Recognizing a helical surface on a DinB-like protein

A surface built from helices, with leucines and aromatic rings set among charged groups and amides, poses a double problem: a partner must cover the nonpolar patches without stranding the polar groups that it takes away from water. The target here, a DinB-like domain-containing protein from Anaerolineae, offers such a surface to a 63-residue minibinder. All structures and binding outcomes below come from computation, not from measurement.

Target sequence: MRIEVYVETLLVDYLERLQTLHEDFIATFADLPAEALDWQPGADMNSLCVLVVHTTGSARYWIGLAVDDVPDRNRDMEFQARGLSIVELKARFAKLETYVQGALERITSAELEIIRARPEYRDEQVTSGWALLHALEHTGLHLGHAQITRQLWQQR

Starting binder sequence: SMKAYVEDKLADIQDLIDDLEDTKSPDDITSPNGPNGAYYKKLKNMYDVYQFMYDFYMKLKAL

Folding the sequences together gives this model.
Amino acid sequence: MRIEVYVETLLVDYLERLQTLHEDFIATFADLPAEALDWQPGADMNSLCVLVVHTTGSARYWIGLAVDDVPDRNRDMEFQARGLSIVELKARFAKLETYVQGALERITSAELEIIRARPEYRDEQVTSGWALLHALEHTGLHLGHAQITRQLWQQR
Amino acid sequence: SMKAYVEDKLADIQDLIDDLEDTKSPDDITSPNGPNGAYYKKLKNMYDVYQFMYDFYMKLKAL
Repeated sequence: MRIEVYVETLLVDYLERLQTLHEDFIATFADLPAEALDWQPGADMNSLCVLVVHTTGSARYWIGLAVDDVPDRNRDMEFQARGLSIVELKARFAKLETYVQGALERITSAELEIIRARPEYRDEQVTSGWALLHALEHTGLHLGHAQITRQLWQQR
Repeated sequence: SMKAYVEDKLADIQDLIDDLEDTKSPDDITSPNGPNGAYYKKLKNMYDVYQFMYDFYMKLKAL
């Protein structure tokens, strides 16, 4: 009983951290004109639109892996994203957070140690806990990319 | 290990933060429009993410 309450507290803290990262991510683009969302700082650099779509797609994958609910994901198409509005980009974060809240309600302390095999990488195995933490790491890294992309747009 | 991975990341990020604070003016790094403002913010945010990951891992290990 105390162990499961302790784990619930950790998972609440996890969701709150993810939500804070998402708020910061939204702040990189929510006041920008539409043309800024698909703007690329360089020929092989990602737009804010791509960063949002890829980041949310990756997080859905990793958090889904943690609860044995791997989605049908097309990672390559995430890097082709364009033409999404501020409202649509915000909705991707909201949809992900709704999924994550439901997924985390199903996790017990025993499930955090479960080994998960990635479907497309048969030799790669991670714990459910690691998959959750990697989703945060990946989101934070791309938040940093989005912050730099915003600054480059403003200083162009 | 997760612990060693995160400790290495925290150390690397702290070194980068220290370098900016030692070599750039406050206006360069803390002003929203400073030349390194977004980069400094990125480093501080990533430090906080890795600190959360460390704390989360250590709390799980205590079970």

The starting binder lays its third helix along the target, assisted by its first helix and a loop. Every edit is to the binder, and each design is compared with the parent, the best design up to that point.

The first design combines P to L at position 35 with F to Y at position 52. The loop proline makes a backbone hydrogen bond to target Q151, and the phenylalanine packs against target D13, Y14, R17 and L136. The predicted verdict is a large loss, and the parent stays. No reliable pose emerges, so the new contacts are unknown. A loosened loop or a poorly accommodated hydroxyl could each be responsible.

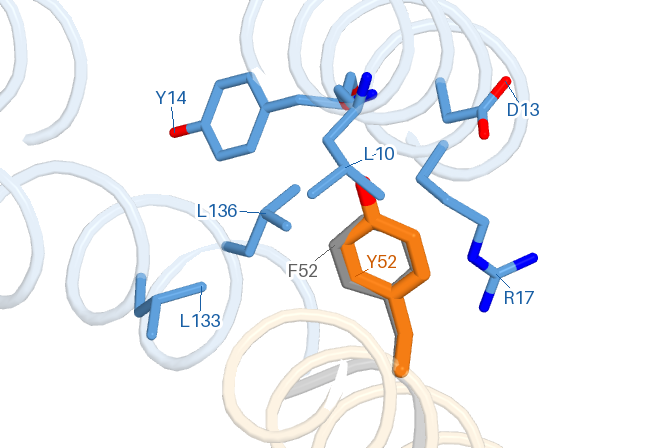
F to Y at position 52 near target D13, Y14, R17 and L136, with the old side chain gray, the new one orange and target residues blue. Here and below, any dashes link polar atoms that lie close in one sampled model; the text goes by what most predictions agree on, which may be fewer bonds.

The next design pairs K to Q at position 41 with K to M at position 42, where the lysines lie against target Q147 and G144, respectively. It seems from the prediction that this variant binds more strongly, and it becomes the parent. Both new residues keep the same partners, while binder P35 loses its hydrogen bond to target Q151. Glycine leaves the target's helix exposed, and methionine may cover it without the cost of burying a charge, but the share of each edit is unknown.

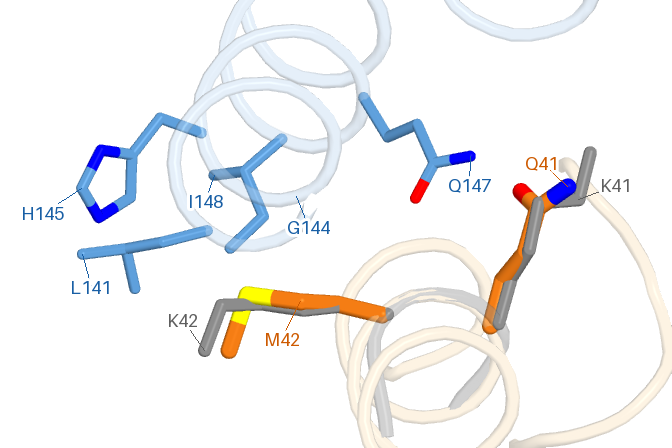
K to Q at position 41 and K to M at position 42, with target L141, G144, H145, Q147 and I148.

P to K at position 32 replaces a loop residue that only grazes target Q151. For this variant, the modelled interface binds about the same, and the parent stays. The lysine finds no lasting partner, although binder P35 regains its hydrogen bond. Position 32 probably lies too far out to matter much.

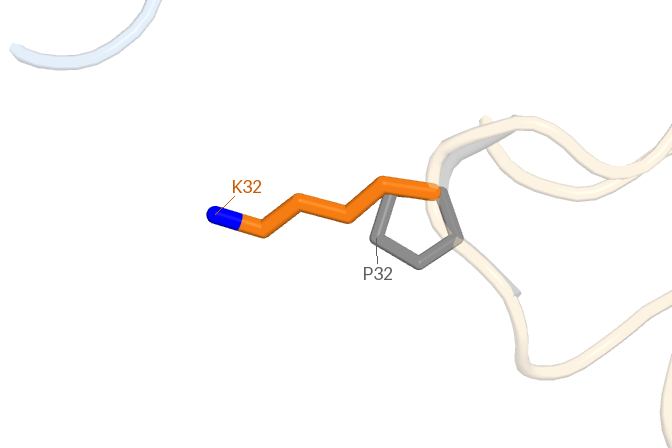
P to K at position 32, with no target residue near enough to draw.

F to T at position 56 comes with L to A at position 63. The phenylalanine rests on target L10 and L133, the leucine on target I3 and Y6. The computed result is a large loss, and neither edit is kept. The alanine retains both neighbors, but the threonine hardly reaches either leucine. Losing the ring's nonpolar cover is a plausible cause, though the edits are not separated.

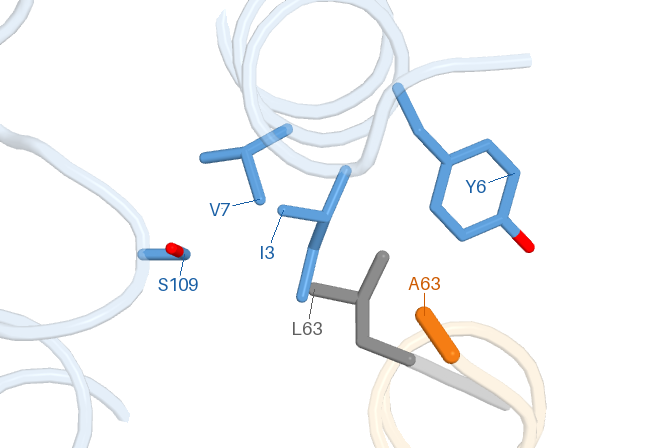
L to A at position 63, with target I3, Y6, V7 and S109.

A to F at position 38 changes a residue that sits against target Q147, I148 and Q151, with a backbone hydrogen bond to the last. This variant is predicted to bind far less strongly and is dropped. The ring touches I148 and Q151, but the hydrogen bond is gone, and both it and binder Q41 miss target Q147. The helices probably approach too closely here to admit a ring.

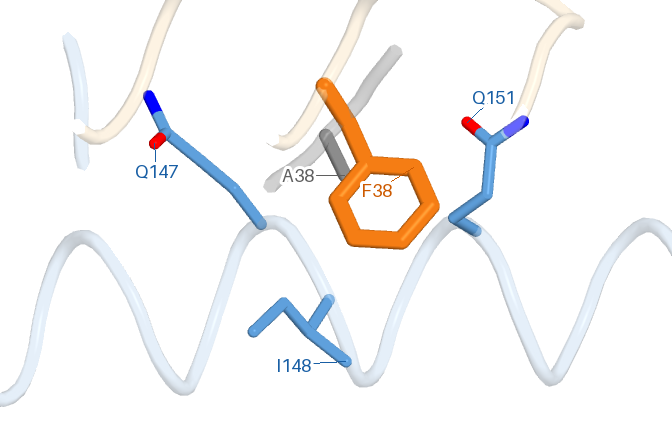
A to F at position 38, with target Q147, I148 and Q151.

G to E at position 37, near the start of the third helix, alters a residue that just brushes target Q151. The interface is expected to bind much as before, so the parent stays. Glutamate also only brushes Q151, while the hydrogen bond from binder A38 and the contact of binder Q41 with target Q147 disappear. Any benefit of replacing glycine may be offset by these losses.

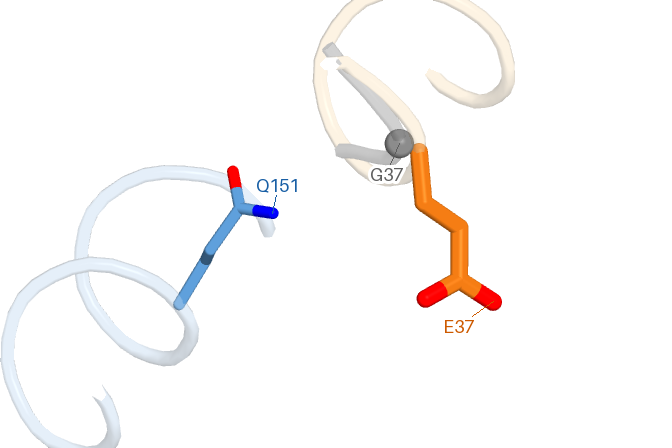
G to E at position 37, with target Q151.

Another design joins M to Y at position 42 with L to A at position 63. The methionine covers target G144, and the leucine meets target I3 and Y6. The predicted verdict is a loss, and both edits are discarded. Tyrosine reaches target L141 as well as G144, while alanine holds only Y6. A rigid ring may fit less well than methionine, or the shortened terminal residue may give up useful packing.

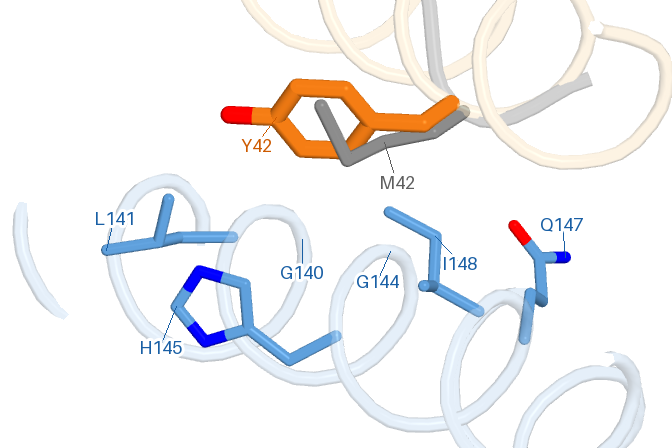
M to Y at position 42, with target G140, L141, G144, H145, Q147 and I148.

G to A at position 37 returns to the glycine that skims target Q151. In the model, this variant appears to bind more strongly, and it becomes the parent. Alanine makes equally little contact, and a backbone hydrogen bond to Q151 shifts from binder G34 to P35. The contacts do not explain the gain. Alanine may steady the helix without disturbing its neighbors, as the longer, charged glutamate seems to do.

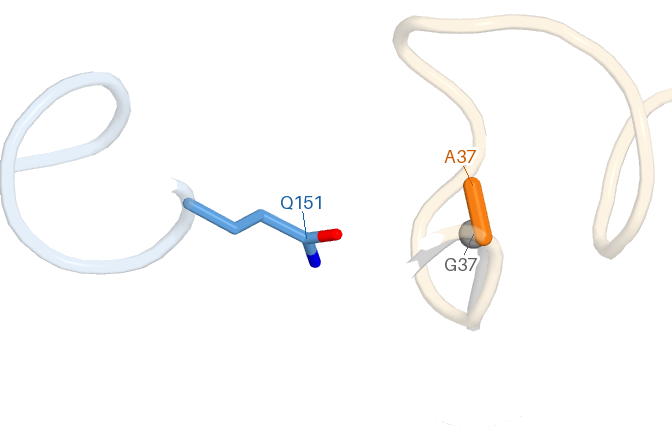
G to A at position 37, with target Q151.

N to D at position 33 puts a charge on a loop residue in faint contact with target Q155. The computed interface binds no differently, and the edit is not kept. Aspartate touches Q155 just as lightly, so its charge probably remains in water.

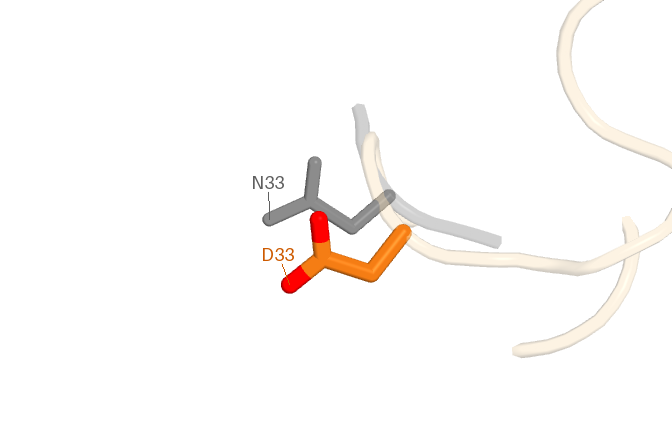
N to D at position 33, with no target residue near enough to draw.

L to I at position 60 reshapes a side chain that, in this parent, only grazes target L10 and L112. The prediction is neutral, and the parent stays. Isoleucine settles against L112, apparently trading one adequate nonpolar fit for another.

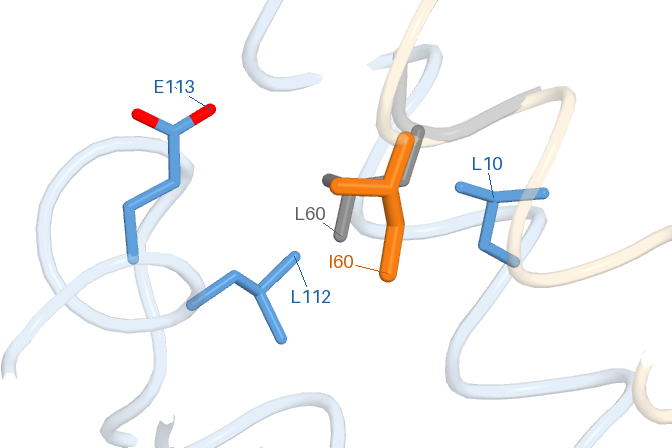
L to I at position 60, with target L10, L112 and E113.

D to E at position 12, a first-helix site with no stable target contact, accompanies N to D at position 33, at the fringe of target Q155. This variant is expected to bind about as strongly as the parent, which is retained. Neither residue gains a partner. Binder G34 recovers its hydrogen bond to target Q151, to no evident benefit.

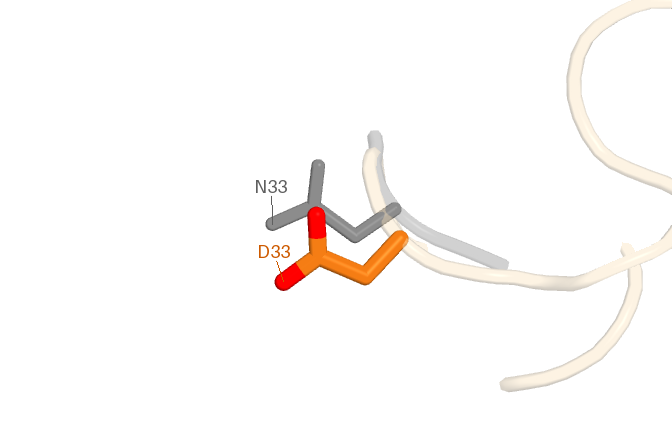
N to D at position 33, shown without target residues because none is close enough.

D to N at position 22 removes a charge from a first-helix residue with no regular partner on the target. Modelled binding at the interface is about the same, and the parent stays. The asparagine is equally uninvolved, which likely explains the indifference.

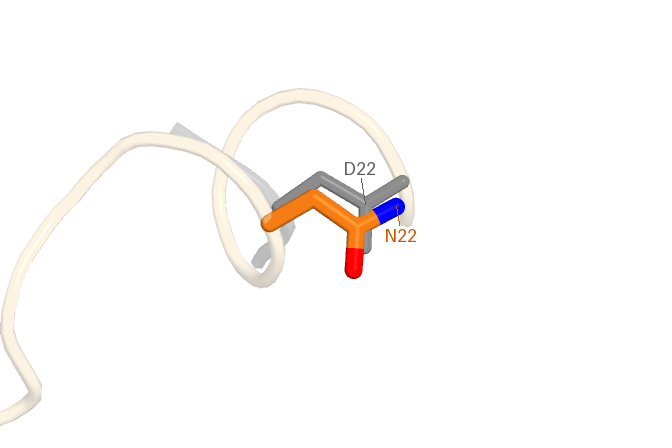
D to N at position 22, with no target residue near enough to draw.

L to K at position 16 is combined with N to D at position 33. The leucine has no lasting target contact, and the asparagine brushes target Q155. The computed verdict is neutral, and neither edit is kept. Lysine stays clear of the target, aspartate still brushes Q155, and binder G34 again bonds to target Q151. Both charges presumably stay solvated.

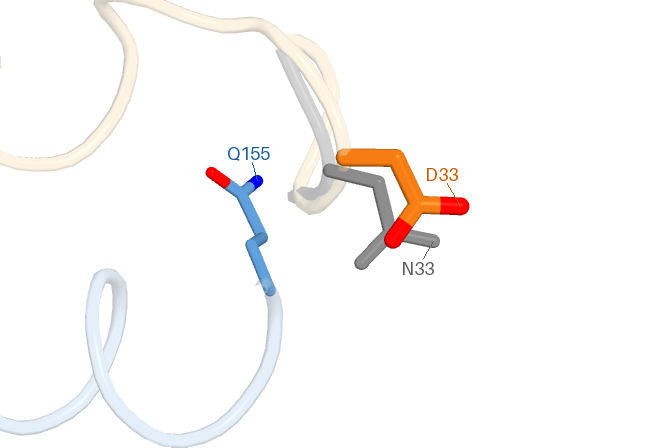
N to D at position 33, with target Q155.

N to W at position 45 enlarges a third-helix residue that lightly touches target R17 and Q147. The variant is predicted to bind far less strongly and is dropped. Its pose is too uncertain for contacts to be read. The indole may be too bulky for the gap between these polar groups: light contact need not mean spare room.

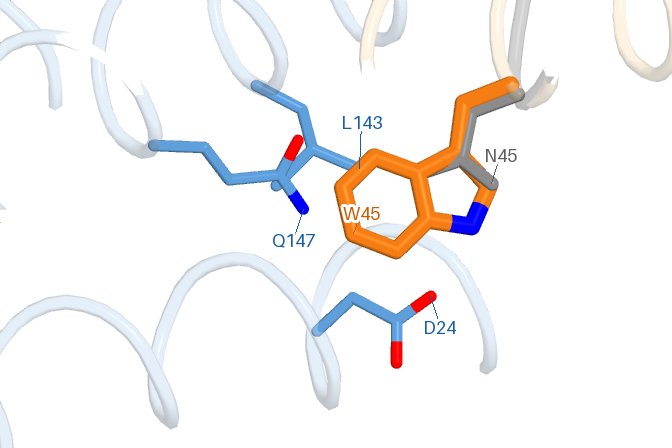
N to W at position 45, with target D24, L143 and Q147.

V to L at position 6 and L to K at position 16 both alter first-helix residues without steady target contacts. The predicted interface binds about as well, and the parent stays. Neither replacement engages the target, and binder M2 loses touch with target L133, a contact that seems dispensable here.

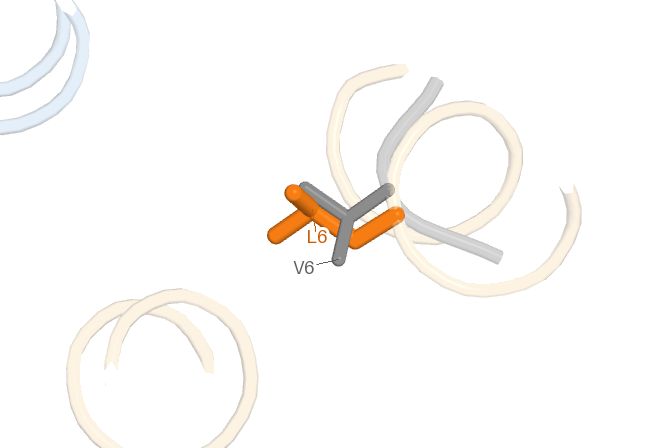
V to L at position 6, with no target residue near enough to draw.

Y to H at position 50 replaces a ring that packs against target E137 and hydrogen-bonds to it. The modelled result is neutral, and the tyrosine is retained. Histidine preserves both interactions, and binder M42 adds a contact with target H145. Either ring can donate a hydrogen bond to a carboxylate, which probably makes them interchangeable.

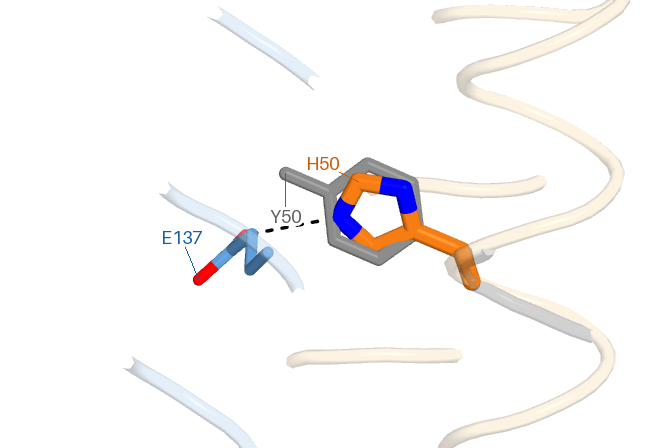
Y to H at position 50, with target E137.

L to V at position 60 shortens the side chain at the edge of target L10 and L112. By prediction, the variant binds about as strongly as the parent, which stays. Valine packs against L112, and binder L63 picks up target V7. As with isoleucine, a branched hydrocarbon seems sufficient.

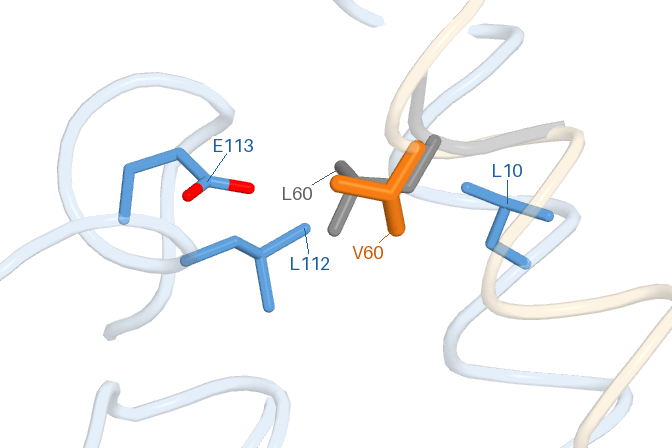
L to V at position 60, with target L10, L112 and E113.

Q to D at position 41 changes the residue lying against target Q147. The interface is expected to bind no differently, and the edit is not kept. The shorter aspartate scarcely reaches Q147, which suggests that this contact contributes little.

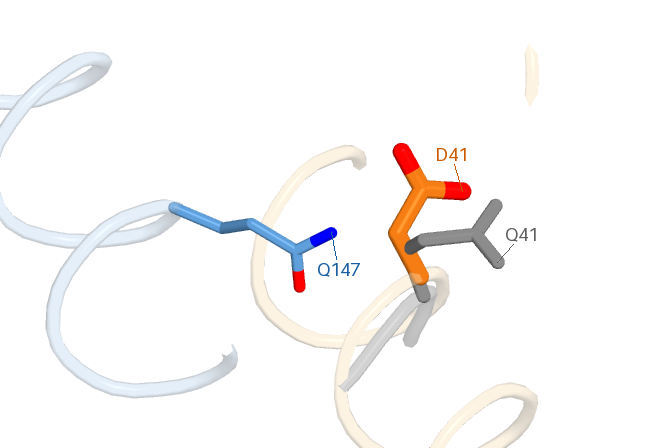
Q to D at position 41, with target Q147.

L to H at position 60 brings a polar ring to the spot where leucine skims target L10 and L112. The predicted verdict is a loss, and the parent stays. Histidine packs against target L112 and E113 and hydrogen-bonds to the latter, while binder M42 gains target I148. These additions do not account for the loss. Since leucine, isoleucine and valine all serve, the likely cost is drawing a polar group out of water beside nonpolar residues.

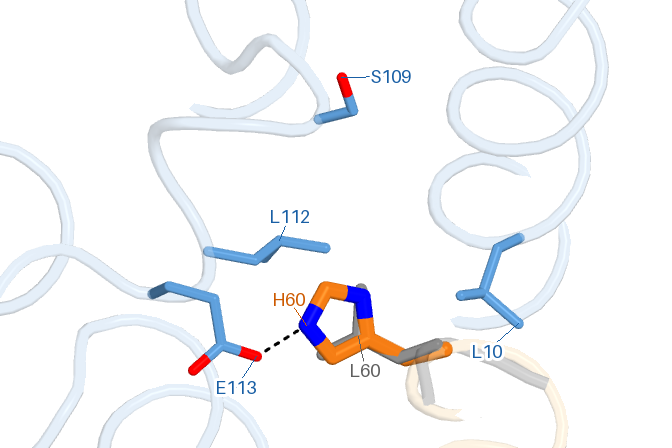
L to H at position 60, with target L10, S109, L112 and E113.

The best design overall carries G to A at position 37, K to Q at position 41 and K to M at position 42. It is predicted to bind better than the starting binder, and its interface is modelled with confidence.

Final binder sequence: SMKAYVEDKLADIQDLIDDLEDTKSPDDITSPNGPNAAYYQMLKNMYDVYQFMYDFYMKLKAL

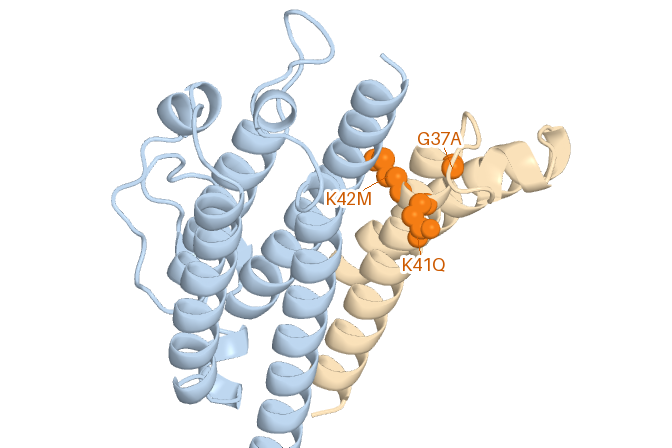
The final complex, with the target pale blue, the binder pale orange and the side chains that differ from the start as orange spheres.

The predictions favor a largely nonpolar face on the binder's third helix. Binder M42 and M46 cover target G140, L141 and G144, and binder V49 meets target L21. Binder F52 lies against target D13, Y14, R17 and L136, while binder M53 and F56 cover target L133, with F56 also reaching L10. Binder M2 adds cover on target W130 and L133, and binder L63 on target Y6. Support for the particular side chains at 42, 52, 56 and 63 comes only from paired edits, and those at 2, 46, 49 and 53 are untested.

The polar contacts center on target E137, which takes hydrogen bonds from binder Y5 and from tyrosine or histidine at 50, and on target Q151, which makes backbone hydrogen bonds with binder P35 and A38. The predictions favor alanine at binder positions 37 and 38, glutamine or aspartate at 41, and a branched hydrocarbon at 60. They tolerate the substitutions tried at 6, 12, 16, 22, 32 and 33. They argue against large rings at 38 and 45, and against histidine at 60, even though it adds a hydrogen bond.